# Tuning an antibody against OsmE

The binder covers a surface of short strands and loops, dotted with acidic side chains, on the osmotically-inducible lipoprotein OsmE of *Stutzerimonas nitrititolerans*.

Target: MLKHAFIAIGLVTAVSGCASNSQNPLDRVTYRGEPLVKDVKHGMSQERVLALGGEPSSVTPRTARPGLCQEYVLYHDGHETPYYVTFDSSGHVDGKGFLTCAQMEENQR

Starting antibody Fv: VH: EVQLQQSGAELVKAGASVKLSCPASGLTIGTASMHWVKQRPEQGLEWIGRILPIIDLTKFDPKFQGKATITADTSSNTAYLQLSSLTSEDTAVYYCARRERGVLLYWGQGTTLTVSS VL: DIQMTQSSSSFSVSLGDRVTITCKATEDIKDYLAWYQQKPGSAPRLLISGASKLQTGVPSRFSGSGSGKDYTLSITSLQTEDVATYYCQQYRTLPFTFGGGTKLEIK

This is the structural model for those sequences.
């Protein structure tokens, strides 16, 4: 009796979801020394984030909720890693992580 | 296609002011910083400053503080550089540039400013 | 402010040469380093970002390397269209600063 052993390989549908909008857990270790990663905290003002974390690559309106998203590019050993910092409607940090602003918005979906 | 189509050459007398424009197409200037760079004849590039248009926040190289004003008009999709109290030191080509993914990726063709005595 | 120094203001080169242009920062800029090409009468063109990332449409004979304070642009098998002035630029901190430029001339 021959069993169908190919069932799992061709139907791993979770692969596409895992690759697009999830953070690489090693990035927190890799970028531990970056001010954005180390020093930016919930409730921090946008002005203070600009002073600590430097020049964002972009600043865009949030779509899932009111506020702004600042996007940065971090470098390590020839690799680029996105990093976002989000602000609520009062201009205070309410999120950060190793995603683009677009990816973060998709995850809040 | 992204284009930064800077205004044409200017000939202006010393002591006057000038306002240079950088209308953009193929991008929205409000989503990232807009920068201005000076290049004097046969000399290098000098960063003047930038604006983050969505929050109307500017930053300048200290040597241009008081000389340069940078503004943006999101309704016309245009960035501006105003230079005051012009001297011969201000004779240069002025570039606008758009920062994308951390770098000055898109550049205008430059505006030549000549300051006459 | 971070100062950027390109040690040579010009090179005389021949077609097919390997050319190496160096750039030194006064502080560690953590690979926040770009290379631009500029031809007379034209705006600068971005070649390399992040010290080593080749931009779309830039020929593979261009490469960037280095870390910390010391960075290098290399051109293998130099072509006539590569005759230009090359600038490095740090974008780690404001104010952004450029190197003084290195001009390539065909001998």
């Amino acid at each position: 009796m021959l069993k169908h052993a190919f069932i799992a390989i061709g139907l791993v549908t979770a692969v596409s979801g895992c690759a697009s909008n999830s953070q690489n857990p090693l990035d927190r270790v890799t970028y531990r020394g970056e001010p954005l990663v180390k020093d930016v905290k919930h409730g921090m003002s946008q002005e203070r984030v600009l002073a600590l974390g430097g020049e964002p690559s972009s600043v865009t309106p949030r779509t899932a909720r009111p506020g702004l998203c600042q996007e940065y590019v971090l470098y390590h050993d020839g690799h680029e890693t996105p990093y976002y910092v989000t602000f609520d409607s009062s201009g205070h940090v309410d999120g950060k992580g190793f995603l683009t602003c677009a990816q973060m918005e998709e995850n809040q979906r | 296609e992204v284009q930064l189509q800077q205004s044409g050459a200017e000939l202006v007398k010393a002591g006057a002011s000038v306002k240079l424009s950088c209308p953009a197409s193929g991008l929205t200037i409000g989503t990232a910083s807009m920068h201005w760079v000076k290049q004097r004849p046969e000399q290098g590039l000098e960063w003047i400053g930038r604006i983050l248009p969505i929050i109307d926040l500017t930053k300048f190289d200290p040597k241009f503080q008081g000389k340069a004003t940078i503004t943006a008009d999101t309704s016309s999709n245009t960035a501006y550089l105003q230079l005051s109290s012009l001297t011969s030191e201000d004779t240069a080509v002025y570039y606008c540039a758009r920062r994308e993914r951390g770098v000055l990726l898109y550049w205008g063709q430059g505006t030549t400013l000549t300051v006459s005595s | 402010d971070i100062q950027m120094t390109q040690s040579s203001s010009s090179f005389s080169v021949s077609l097919g040469d390997r050319v190496t242009i160096t750039c030194k920062a006064t502080e560690d800029i953590k690979d926040y380093l770009a290379w631009y090409q500029q031809k007379p009468g034209s705006a600068p063109r971005l070649l390399i970002s992040g010290a080593s990332k080749l931009q779309t449409g830039v020929p593979s004979r261009f490469s960037g390397s280095g870390s910390g304070k010391d960075y290098t642009l290399s051109i293998t098998s130099l072509q006539t269209e590569d005759v230009a002035t090359y600038y490095c630029q740090q974008y780690r901190t404001l104010p952004f600063t450029f190197g003084g430029g290195t001009k390539l001339e065909i001998k």

Numbering runs sequentially along each chain. All structures and outcomes are computed, and none has been confirmed by experiment. Each design is compared with the parent, the best design so far.

## Heavy-chain R99V, light-chain Y32A

Q: Do these swaps improve binding?

A: No, predicted binding is about level. Heavy-chain V99 gives up arginine's salt bridge to target E55 and hydrogen bonds to the backbone, while light-chain A32 loses target V73 and Y75. New contacts from heavy-chain S33 and H35 to target E55 may compensate. The parent stays.

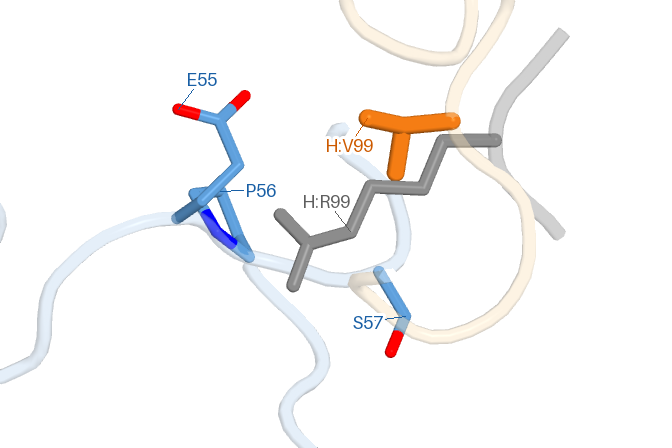
Heavy-chain R99V beside target E55, P56 and S57, with the old side chain gray, the new orange and the target blue. The close-ups each come from a single predicted structure, whose polar contacts are dashed; only those that persist from model to model count as bonds in the text.

## Heavy-chain R101Y, light-chain R92Y

Q: Does this pair make the binder stickier?

A: No, it is modelled as far less sticky. Heavy-chain 101 loses its backbone hydrogen bond to target S57, and light-chain 92 its salt bridge to target E34. Neither tyrosine finds a firm replacement contact.

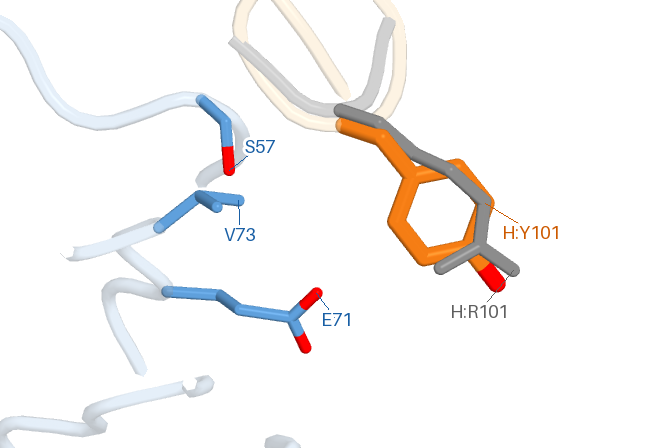
Heavy-chain R101Y near target S57, E71 and V73.

## Heavy-chain A32N, light-chain F96W

Q: Would these swaps compromise the binder's hold?

A: Unlikely; the hold is predicted to tighten. The larger light-chain W96 rests against target E55, which phenylalanine only grazed. Heavy-chain N32 sits more loosely by target S58 than alanine did, and heavy-chain R99 loses its salt bridge. The added aromatic surface may help, but neither swap is isolated. Both carry forward.

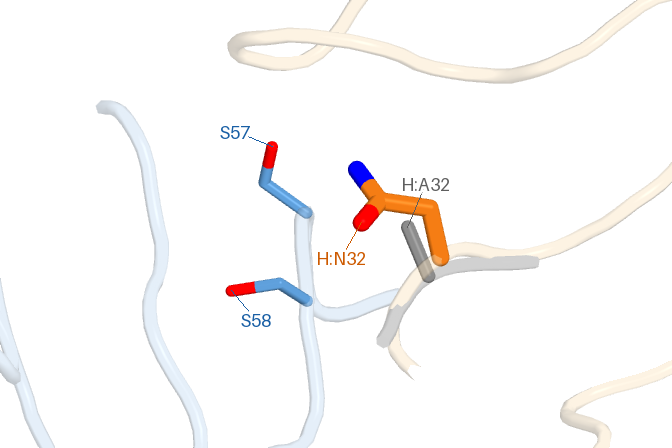
Heavy-chain A32N beside target S57 and S58.

## Heavy-chain L57V, heavy-chain R99V

Q: Is binding enhanced by this pair?

A: Yes, the prediction is enhanced binding. Heavy-chain V99 keeps contact with target S57 while shedding arginine's backbone hydrogen bonds, and heavy-chain V57 abandons a faint contact with target L50. With its salt bridge already gone, arginine may have been costly to bury. Both swaps join the parent.

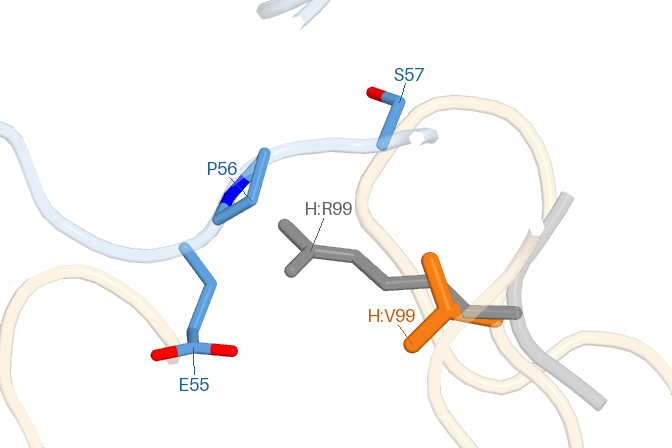
Heavy-chain R99V by target E55, P56 and S57.

## Heavy-chain T31R, light-chain D31K

Q: How do these swaps affect complex formation?

A: It is predicted to be strongly disfavoured. Heavy-chain R31 retains threonine's backbone hydrogen bond to target V59 and contact with T60, and light-chain K31 gains a salt bridge to target D77. These contacts leave the drop unexplained.

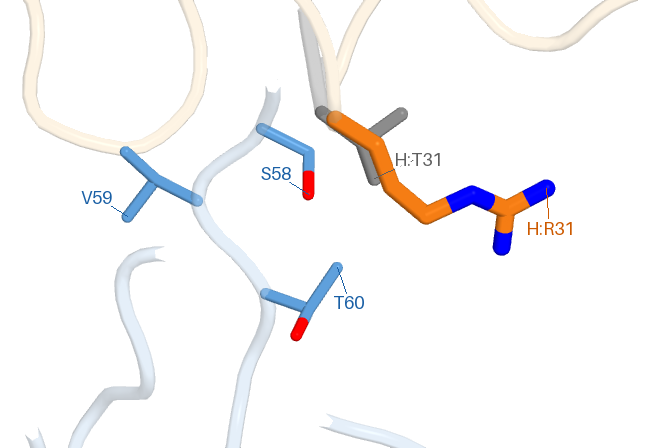
Heavy-chain T31R against target S58, V59 and T60.

## Light-chain K30F, light-chain Y91I

Q: Is this pair an improvement?

A: No, computed binding is neither better nor worse. Light-chain I91 still lies against target Y75 but cannot hydrogen-bond to it, and light-chain F30 remains peripheral. The heavy-chain R101 backbone now bonds to target Y75, perhaps replacing the lost hydroxyl.

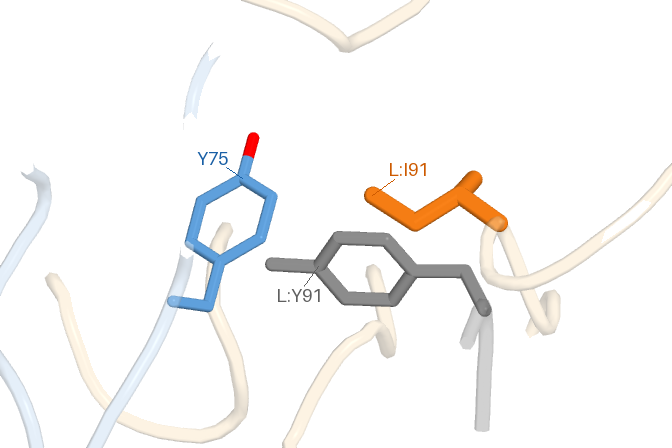
Light-chain Y91I next to target Y75.

## Heavy-chain N32F, light-chain Y32F

Q: Do the phenylalanines make the binder stickier?

A: No, it is predicted to be about equally sticky. In the current parent, heavy-chain N32 hydrogen-bonds to the target S57 backbone; phenylalanine instead leans on S58. Light-chain F32 loses the bond to target V73 but covers L74 and Y75. Nonpolar contact seems to offset the lost bonds.

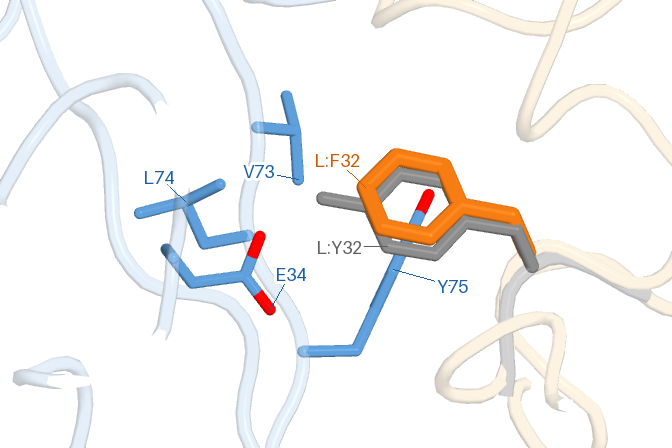
Light-chain Y32F among target E34, V73, L74 and Y75.

## Heavy-chain N32A, light-chain R92K

Q: Would this pair compromise the hold?

A: Yes, a weaker hold is predicted. Heavy-chain A32 cannot replace asparagine's bond to target S57. Light-chain K92 keeps the charge yet loses the salt bridge to target E34, perhaps lacking arginine's reach.

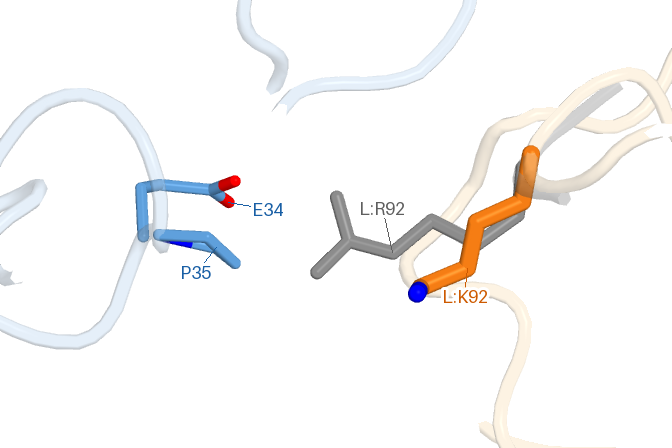
Light-chain R92K near target E34 and P35.

## Heavy-chain T31S, heavy-chain L52F

Q: Do these swaps enhance binding?

A: No, modelled binding is diminished. Heavy-chain S31 keeps threonine's contacts. Heavy-chain F52 leaves target L50 and spreads over E55, P56, S58 and V59. Meanwhile, heavy-chain I54 loses target V59 and T60, and heavy-chain N32 its hydrogen bond, suggesting that the ring crowds its neighbours.

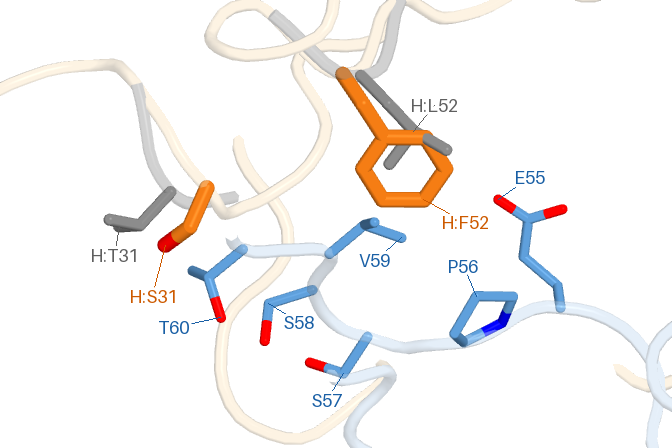
Heavy-chain L52F and T31S along target E55 to T60, with the old binder laid onto the new pose.

## Heavy-chain N32A, heavy-chain V99R

Q: What do these reversions do to complex formation?

A: The prediction turns sharply against it. Heavy-chain A32 loses the bond to target S57. Heavy-chain R99 regains bonds to the target E55 and P56 backbone, but no salt bridge. The drop exceeds that for N32A with light-chain R92K, hinting that valine suits position 99 here.

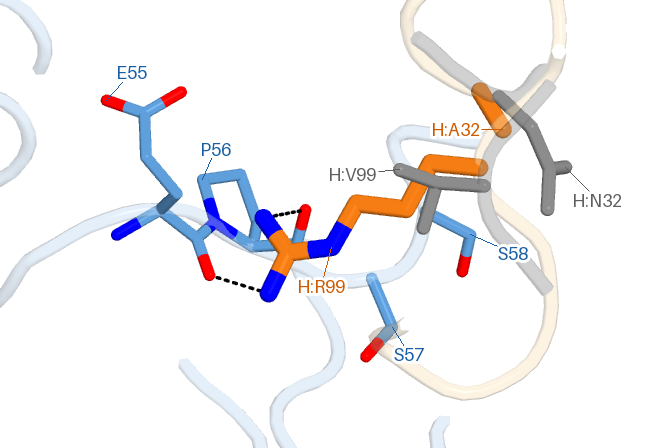
Heavy-chain V99R and N32A beside target E55 to S58.

## Heavy-chain T31R, light-chain R92K

Q: Does this combination improve binding?

A: No, a regression is predicted. Heavy-chain R31 again preserves the contacts with target V59 and T60, while light-chain K92 again misses target E34. The lost salt bridge is a plausible cause, though arginine at 31 may also hurt.

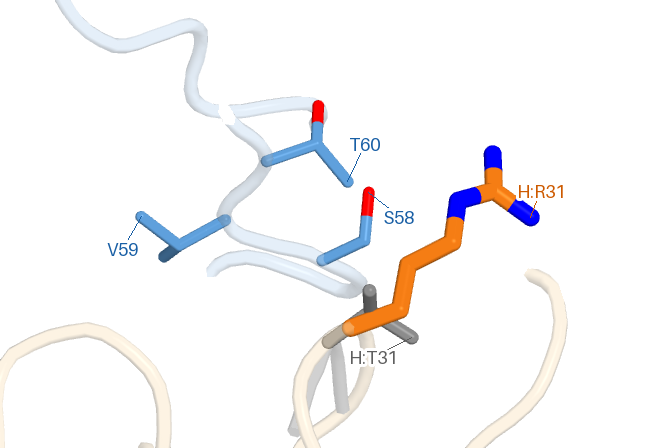
Heavy-chain T31R alongside target S58, V59 and T60.

## Light-chain S49A, light-chain L94P

Q: Is the binder stickier with these swaps?

A: No, computed stickiness is much the same. Light-chain A49, in the framework, loses only a glancing contact with target E80, and light-chain P94 touches target E55 as leucine did. A new salt bridge from heavy-chain K59 to target E55 may balance the loss of heavy-chain N32's bond.

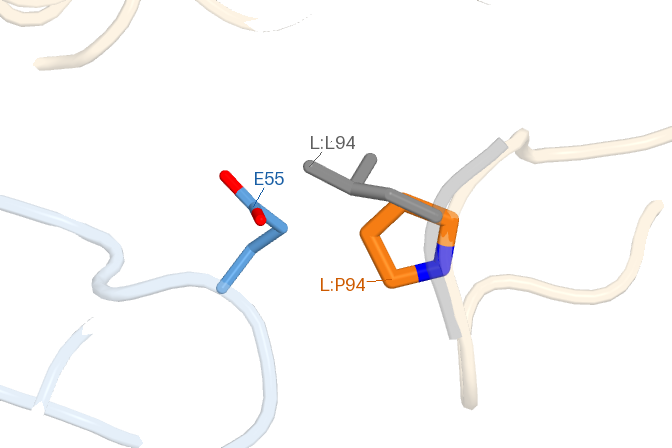
Light-chain L94P against target E55.

## Heavy-chain R50Q, light-chain L94R

Q: Is the hold likely to suffer from this pair?

A: Yes, it is expected to loosen. Heavy-chain Q50 reduces a salt bridge with target E55 to a hydrogen bond, while light-chain R94 takes over the bridge and touches target G54. Where the charge comes from appears to matter, or position 94 may prefer a nonpolar residue.

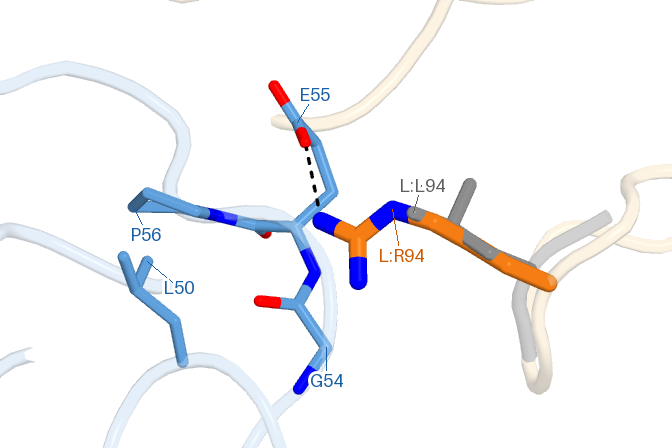
Light-chain L94R near target L50, G54, E55 and P56.

## Heavy-chain R101S, light-chain L94I

Q: Is binding enhanced by these swaps?

A: No, predicted binding is essentially unaltered. Heavy-chain S101 skims target S57, V73 and Y75 just as arginine did, so the long side chain seems dispensable. Light-chain I94 preserves leucine's contact with target E55.

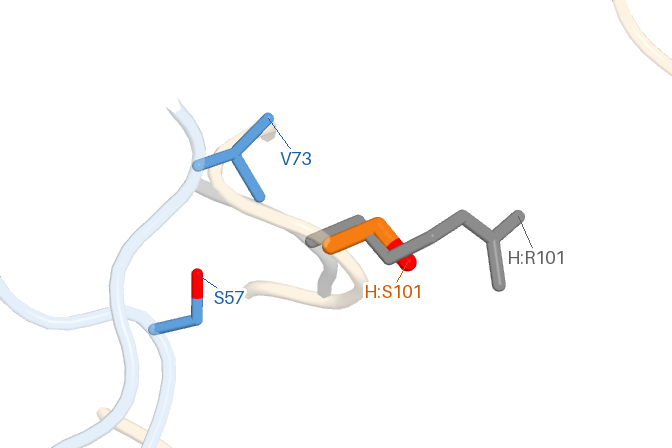
Heavy-chain R101S near target S57 and V73.

## Light-chain Y32A, light-chain L94P

Q: How does this pair affect complex formation?

A: It is predicted to be disfavoured. Light-chain A32 loses target V73 and Y75, and light-chain Y91 loses its hydrogen bond to target Y75. Light-chain P94 still touches target E55 and was tolerated earlier, so the missing ring is the likelier cause. In the opening design, R99V may have masked that cost.

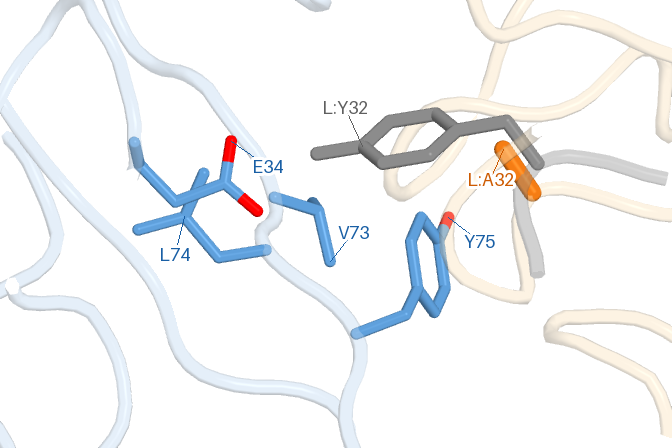
Light-chain Y32A beside target E34, V73, L74 and Y75.

## The resulting design

The best design carries heavy-chain A32N, L57V and R99V with light-chain F96W. Its modelled interface is confident, and it is predicted to bind far better than the start.

Final sequence: VH: EVQLQQSGAELVKAGASVKLSCPASGLTIGTNSMHWVKQRPEQGLEWIGRILPIIDVTKFDPKFQGKATITADTSSNTAYLQLSSLTSEDTAVYYCARVERGVLLYWGQGTTLTVSS VL: DIQMTQSSSSFSVSLGDRVTITCKATEDIKDYLAWYQQKPGSAPRLLISGASKLQTGVPSRFSGSGSGKDYTLSITSLQTEDVATYYCQQYRTLPWTFGGGTKLEIK

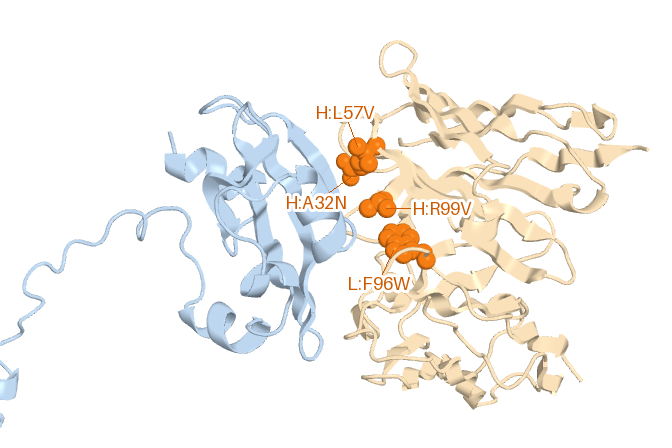
The final complex, with the target pale blue, the binder pale orange and changed side chains as orange spheres.

## What OsmE wants from a binder

Every swap came paired, so these preferences are inferences. Around target E55, the predictions favor arginine at heavy-chain 50, tryptophan at light-chain 96 and a nonpolar residue at light-chain 94.

Along target P56 to P61, they favor leucine, isoleucine and valine at heavy-chain 52, 54 and 99, respectively, with asparagine or phenylalanine at heavy-chain 32. Heavy-chain T31 and G102 supply backbone hydrogen bonds.

Target Y75 appears to want an aromatic ring at light-chain 32 and a sizeable hydrophobic residue at light-chain 91. Light-chain R92 pairs with target E34, and the unvaried light-chain K53 with E80.

The predictions argue against replacing light-chain R92, enlarging heavy-chain L52, or placing arginine at heavy-chain 31 or 99. Even on this acidic surface, an extra salt bridge does not guarantee better modelled binding.